The surface covered by this binder was a patch of loops and neighbouring strands on a WD40-like beta propeller repeat protein from Aquimarina, where exposed aromatic and aliphatic side chains lay among polar and charged ones. The binder was a helical minibinder of 90 residues. All structures were computed, and the effect of each substitution was judged from the predicted interface, with nothing measured.

Target sequence: MKPKTLIACIVFCSWLSQPIQSQSISNSKPITEEGEYSTPVWSPDGQKILFTDHHNDELFVIDLIHENKITKVKNGQGIGYLANWSTDSKSIIFREKPKDGLFSDILVKSINLKTKAEKTLNNVHPDNTDLSLQKKSNKNLIVYINLQTLKLEAKEGINGKPWVITKEEGQYYHPIVSPDQKQVVVHEGPNIYLYPIYKKQERISLGYGLASSWLPNNNGVITFEDKSIDGHTISASDLFYISAKTVSKTQLTNSNDIIETWGDVSPDGKRIAFSDEKSGRIFIADLNFKN

Starting binder: MEKLLKLVREMLQMLDEGDFEPEELIEDYEDIKKELIKYGFFDSAESLDKAFEYLKKADPHNEPEMMTLYRAISFNLSIVEEKAEKILGM

Co-folded model of the target and the binder:
């Protein structure tokens, strides 16, 4: 009889809906004092976190395995903007306007954390969204916003022929390339879009918010949804996870005491660092992804 | 030409210092645009017009969106500055 089959389908569907909802965070704790700290970035080895101030004028590193010792690595106008780690976790890569230079003279530089030696990096695109050193190859992926067209572009190697990723009209900003370099999330207006880098597939809308980090397994992104009452300060924010495969959205925080922004997932996928806009502290928490 | 260079440098200084409201940039751009057209800087005018049209629509508390627009304005003004300086023999 058809009624038995219908009942079995209902029970089976209920079973499938429950075990999948397992992304959460726990054990949030500050790792800095109160300040104006923002935008944490885990080192590739998971031992340190790079962060800056709200004006992007400072480079700070906290050493998680040596009692959370904080080092002021360097200061300079705008040097904290999208600064990142070298792949060996030994250096910070940043942008610097020369003292007597023009904006068009922006240099990409590295500073070694142990020796404090600085090096100007050649053959690096200064507008590349990810300044981290890539594989030794003349085909290193470079993804950037074209500042004349406002579209997202890519090329392989500094001298490669570029291609346009975002064929749809708009002003694109804040691209984040997946760890496997196959996909990019990028923003237009209030929304997040997922694009394949090398394929001509249609983009996928991930909805409202700002993305800050991919999970290291390429399955999705951490986002935040901030609000501003006065148009200048963030008055509320929470962290979310959005699956790049299913577009499902999971709220990770629901705190009144912490204004969570700029979540960054550790390289082993087990922890998340984030900013608290209320206290200006950097926090870490356990990131619980089951199964 | 000297007027164009002065206006461009003033806006680049505002962007460099960071103490401004977006509306100030939008208002000041009108005179820059007139000078760009006067001297035939049509490619720069097109790129700057695009950036300023999006600046009018953008959410002023969305820092990544605003920073991208400020970088675009700064970049395109710097191209104009360099060309104007070369024309003036600087």
């Amino acid at each position: 009889m058809k009624p038995k089959t219908l009942i079995a389908c209902i029970v089976f569907c209920s079973w499938l809906s429950q075990p999948i909802q397992s992304q959460s965070i726990s054990n949030s704790k500050p790792i800095t004092e109160e300040g104006e700290y923002s935008t944490p970035v885990w080192s590739p080895d998971g031992q340190k976190i790079l962060f800056t101030d709200h004006h992007n004028d400072e480079l700070f590193v906290i050493d998680l395995i040596h009692e959370n010792k904080i080092t002021k690595v360097k200061n300079g106008q705008g040097i904290g903007y999208l600064a990142n780690w070298s792949t060996d976790s030994k250096s910070i890569i940043f942008r610097e306007k020369p003292k007597d230079g023009l904006f068009s003279d922006i240099l990409v530089k590295s500073i070694n954390l142990k020796t404090k030696a600085e090096k100007t990096l050649n053959n690096v695109h200064p507008d590349n969204t990810d300044l981290s050193l890539q594989k030794k190859s003349n085909k290193n992926l470079i993804v950037y916003i074209n500042l004349q067209t406002l579209k997202l572009e890519a090329k392989e190697g500094i001298n490669g022929k570029p291609w346009v990723i975002t064929k749809e009209e708009g002003q694109y900003y804040h691209p984040i390339v997946s760890p496997d370099q196959k996909q990019v999330v990028v923003h237009e207006g209030p929304n997040i879009y997922l694009y394949p880098i090398y394929k001509k597939q249609e983009r996928i809308s991930l909805g409202y918010g700002l993305a800050s980090s991919w999970l290291p397994n390429n399955n999705g992104v951490i986002t935040f949804e901030d609000k501003s009452i006065d148009g200048h300060t963030i008055s509320a924010s929470d962290l979310f996870y959005i699956s790049a495969k299913t577009v499902s959205k999971t709220q990770l925080t629901n705190s009144n005491d912490i204004i969570e922004t700029w979540g960054d997932v550790s390289p082993d996928g087990k922890r998340i660092a984030f900013s608290d806009e209320k206290s200006g502290r950097i926090f870490i928490a356990d990131l619980n992804f089951k199964n | 030409m000297e007027k164009l260079l002065k206006l461009v440098r003033e806006m680049l200084q505002m962007l460099d210092e960071g103490d401004f409201e977006p509306e100030e940039l939008i208002e000041d751009y009108e005179d820059i645009k007139k000078e760009l057209i006067k001297y035939g800087f049509f490619d720069s005018a097109e790129s700057l017009d695009k950036a300023f049209e999006y600046l009018k629509k953008a959410d002023p508390h969305n820092e990544p969106e605003m920073m991208t627009l400020y970088r675009a304005i700064s970049f395109n003004l710097s191209i104009v500055e360099e060309k104007a300086e070369k024309i003036l023999g600087m």

Helix 4 of the binder made most of the starting contacts, running from the target's Y173 and W262 to its L147 and Q148. Helix 3, the loop after it and helix 1 supplied the rest.

A72D, in helix 4, gave a large predicted loss against the starting design. The alanine had rested on the target's L147, and with aspartate the binder could not be placed reliably. A carboxylate probably paid too high a price for shedding water beside a leucine.

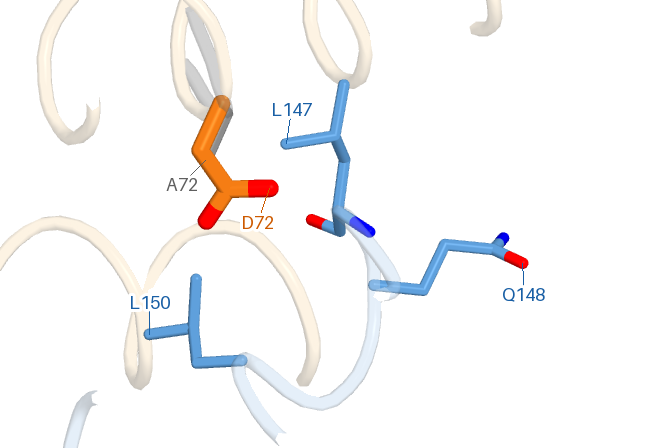
A72D laid onto the earlier pose near target L147, Q148 and L150, with the old side chain gray, the new one orange and target residues blue. Only one of the repeated predictions is pictured each time, with dashes for its possible hydrogen bonds; only those that persist from model to model count as bonds in the text.

S78I, further along helix 4, scored below the starting design. The serine had no consistent partner, and isoleucine only grazed the target's S104. Its branched bulk may have fitted this edge poorly while burying little in return.

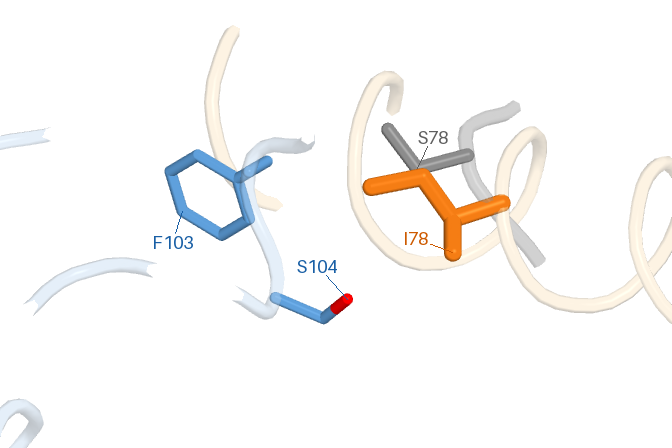
S78I beside target F103 and S104.

With P64R, A72V and F75I together in helix 4, predicted affinity fell sharply. The proline had nestled among the target's Y173, H174, L210 and W262, while A72 and F75 covered its L147. The variant had no trustworthy binding position. Arginine seemed ill suited to that largely hydrophobic cluster, but any of the three substitutions could have contributed.

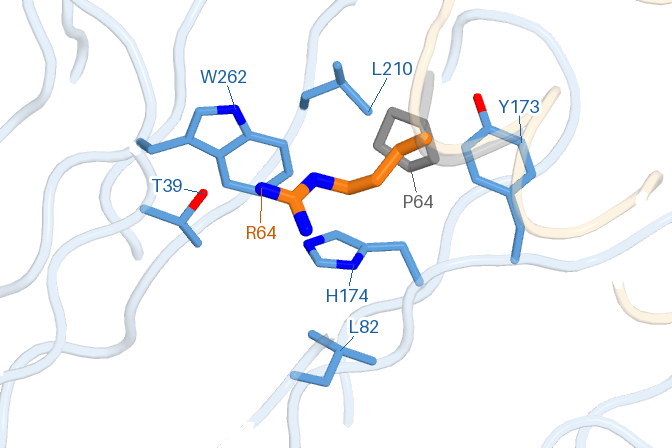
P64R laid onto the earlier pose among target Y173, H174, L210 and W262.

R71Y, also in helix 4, left predicted affinity about level and was not kept. Arginine's salt bridge to target D127 gave way to ring packing against Y81, F103, I106 and L147, and the binder's S74 gained a hydrogen bond to the backbone of target S104. The new contacts apparently just repaid the lost charge pair.

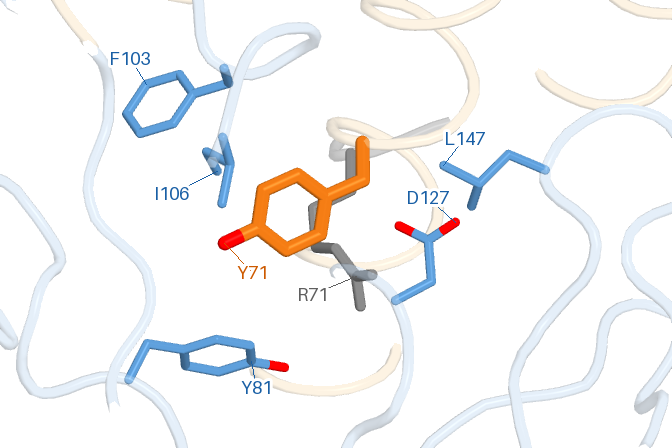
R71Y with target Y81, F103, I106, D127 and L147.

Combining S47K in helix 3 with L69H and N76D in helix 4 made a poorer predicted binder than the start. Position 47 still only brushed target Q148, and histidine sat more loosely on target Q171 than leucine had. The hydrogen bond from N76 to the backbone of target L147 vanished, plausibly because aspartate lacks asparagine's donor group. Hydrogen bonds from the binder's D16 and K50 went too, and the blame could not be assigned to one substitution.

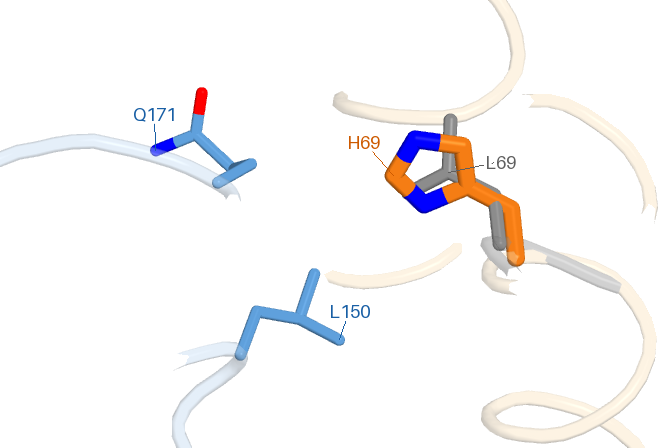
L69H next to target L150 and Q171.

S78A produced a predicted gain and became the best design so far. Like isoleucine, alanine scarcely reached target S104, but contacts appeared elsewhere on helix 4: E63 met the target's Y81, M67 met its F103, and R71 hydrogen-bonded to the F103 backbone. Alanine is small and favors helices, so it may have let the helix settle where isoleucine could not.

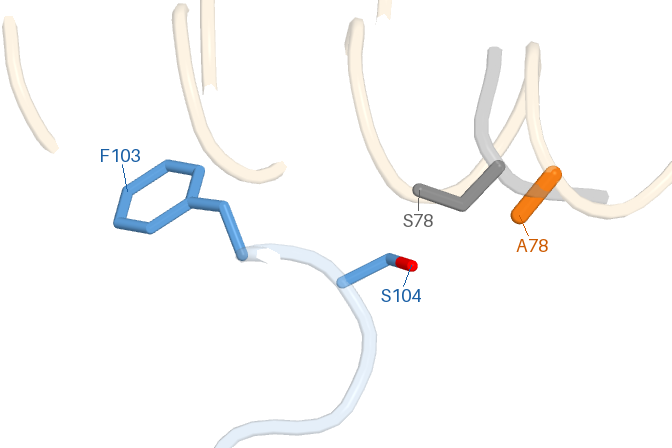
S78A beside target F103 and S104.

H61R, in the loop before helix 4, scored below the S78A design. In that design the histidine hydrogen-bonded to target D226. Arginine made this a salt bridge and lay against S228, G231 and H232, but the recently gained contacts with target Y81 and F103 disappeared. The local improvement seemed to come at the expense of helix 4.

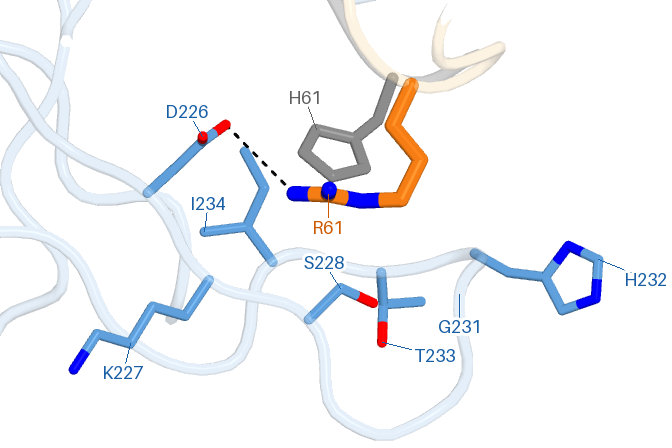
H61R near target D226, S228, G231 and H232.

Y54T in helix 3, with M67Y and T68W in helix 4, was expected to hurt binding. Threonine hydrogen-bonded to target Q171, tyrosine kept methionine's partners, and tryptophan spread across the target's Y81, D127, I145, L147 and Y173. Meanwhile the binder's K50 lost its hold on target T149, L150 and E169. The larger rings may have shifted the binder, though their effect was not isolated.

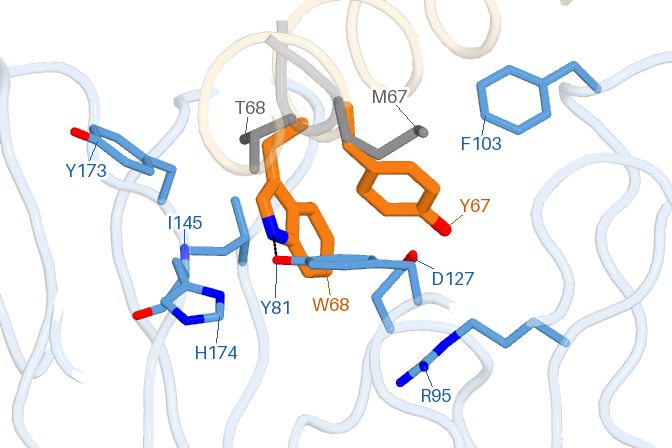
T68W and M67Y among target Y81, F103, D127, I145 and Y173.

Predicted affinity rose with K3E, Y54Q and H61R, which joined S78A in the best design so far. Position 3, in helix 1, had no stable target contact before or after, and glutamine at 54 stayed on target Q171 while leaving G170. R61 again paired with target D226, but this time the helix 4 contacts survived and R71 also reached target I106. K50 lost the same contacts as in the previous variant, suggesting they were dispensable. Since H61R alone had hurt, one or both companions evidently mattered, perhaps because the slimmer residue at 54 allowed the binder to adjust.

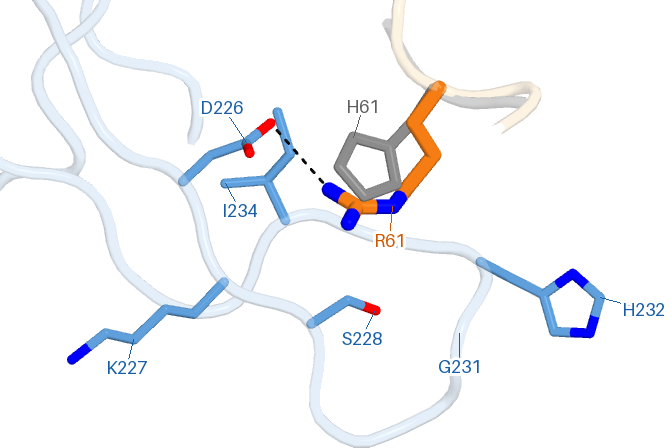
H61R with target D226, K227, S228 and H232.

L15K, in helix 1, was a predicted loss against this new design. Either side chain only skimmed target F103, but the binder's M67 came away from that ring. Leucine may have supported the nearby hydrophobic packing in a way that a charged lysine could not.

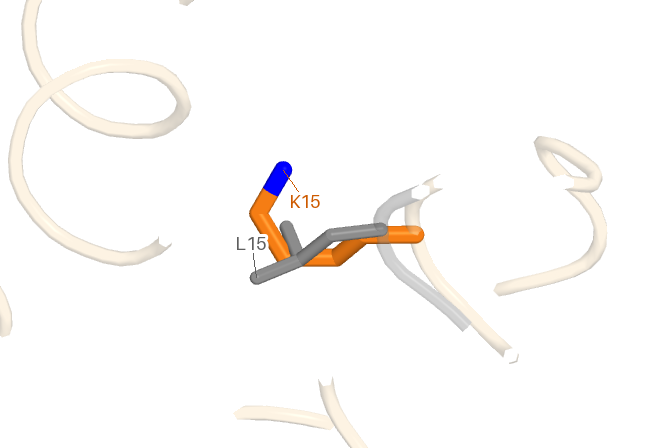
L15K, with no target residue close enough to draw.

E17Y, in the same helix, scored about even with the best design so far and was not carried forward. Both residues made only glancing contact with target Q77, so the ring found little to do. The binder's L12 slipped off target L102 without evident cost.

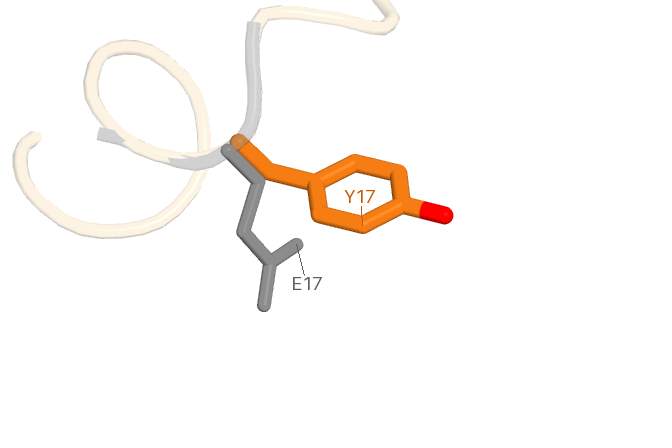
E17Y, with no target residue within drawing range.

A72Y made a far poorer predicted binder. Tyrosine kept contact with target L147 and extended to L150, but the binder's S47 lost its packing and backbone hydrogen bond at target Q148, and its D59 came near the like-charged target D226. The ring probably wedged the partners out of alignment. Together with A72D, this suggested a site with room for only a small, uncharged side chain.

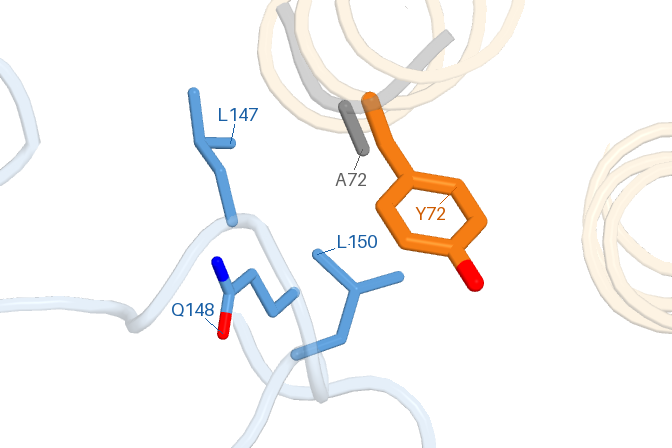
A72Y against target L147, Q148 and L150.

I79Y, late in helix 4, made no appreciable predicted difference and was dropped. Isoleucine had been at the limit of contact with target Q148, and tyrosine found no lasting partner, as would fit a peripheral position.

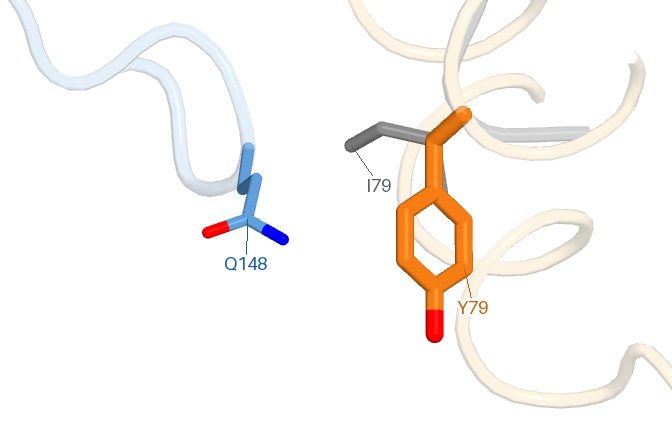
I79Y near target Q148.

With L69F in helix 4, predicted affinity fell. Leucine had only brushed target L150, whereas phenylalanine pressed on both L150 and Q171, and the binder's Q54 gained a hydrogen bond to Q171. However, its P64 lost contact with target Y173, so the added bulk may have disturbed a more valuable fit nearby.

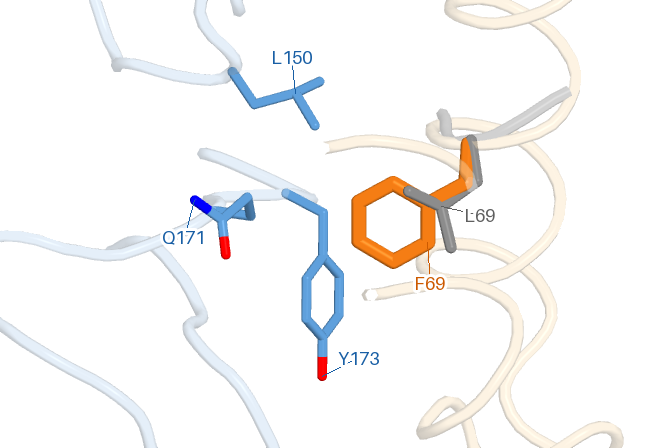
L69F with target L150, Q171 and Y173.

A51W, in helix 3, scored far below the best design so far. Alanine had hardly touched target L150, while tryptophan lay across Q148, T149, L150 and Q171. As with A72Y, the binder's S47 parted from target Q148, and here R61 also left target H232. The indole likely propped open a gap that had been about the right size for a methyl group.

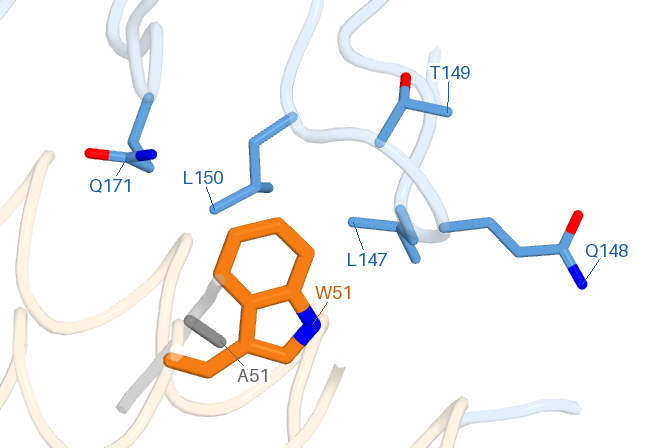
A51W among target Q148, T149, L150 and Q171.

D16M in helix 1, with E65K and F75D in helix 4, gave a predicted loss. Methionine gave up the salt bridge to target K97 and contacted D100 and L102, while lysine leaned on target Y173 as glutamate had. Aspartate at 75 hydrogen-bonded to target Q148 but put a charge against L147 in place of an aromatic ring. Helix 1 gained packing on target F103, while the binder's R61 and E63 lost some of theirs. The broken salt bridge and the charge beside leucine were both plausible causes, and this variant did not separate them.

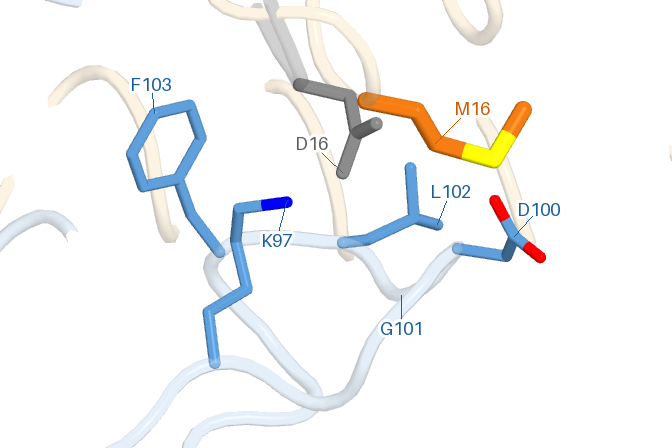
D16M near target K97, D100, L102 and F103.

The best design overall carried K3E, Y54Q, H61R and S78A. It was a far better predicted binder than the start, and its interface was modelled with confidence.

Final binder: MEELLKLVREMLQMLDEGDFEPEELIEDYEDIKKELIKYGFFDSAESLDKAFEQLKKADPRNEPEMMTLYRAISFNLAIVEEKAEKILGM

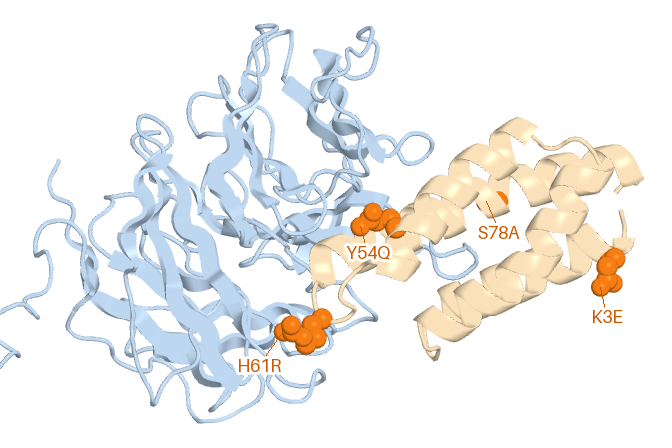
The whole final complex, with the target pale blue, the binder pale orange and side chains that differ from the start as orange spheres.

The predictions favored a binder that held helix 4 close to this target. In the best design, P64 sat in the cluster around target Y173 and W262, M67 and Y70 covered target F103, and a small A72 and aromatic F75 lay on target L147, with the amide of N76 bonded to its backbone. Position 71 accepted either arginine's salt bridge or tyrosine's packing, and alanine did better than serine or isoleucine at 78. Around the rim, the favored design paired D16 with target K97, S47 with target Q148, and R61 with target D226, although that arginine was part of a gain only alongside K3E and Y54Q. The predictions argued against bulky side chains at binder positions 51, 72 and 78, a ring in place of leucine at 69, and charge at 15 or 72. Extra local contacts were seldom worth having when the rest of the binder lost its fit.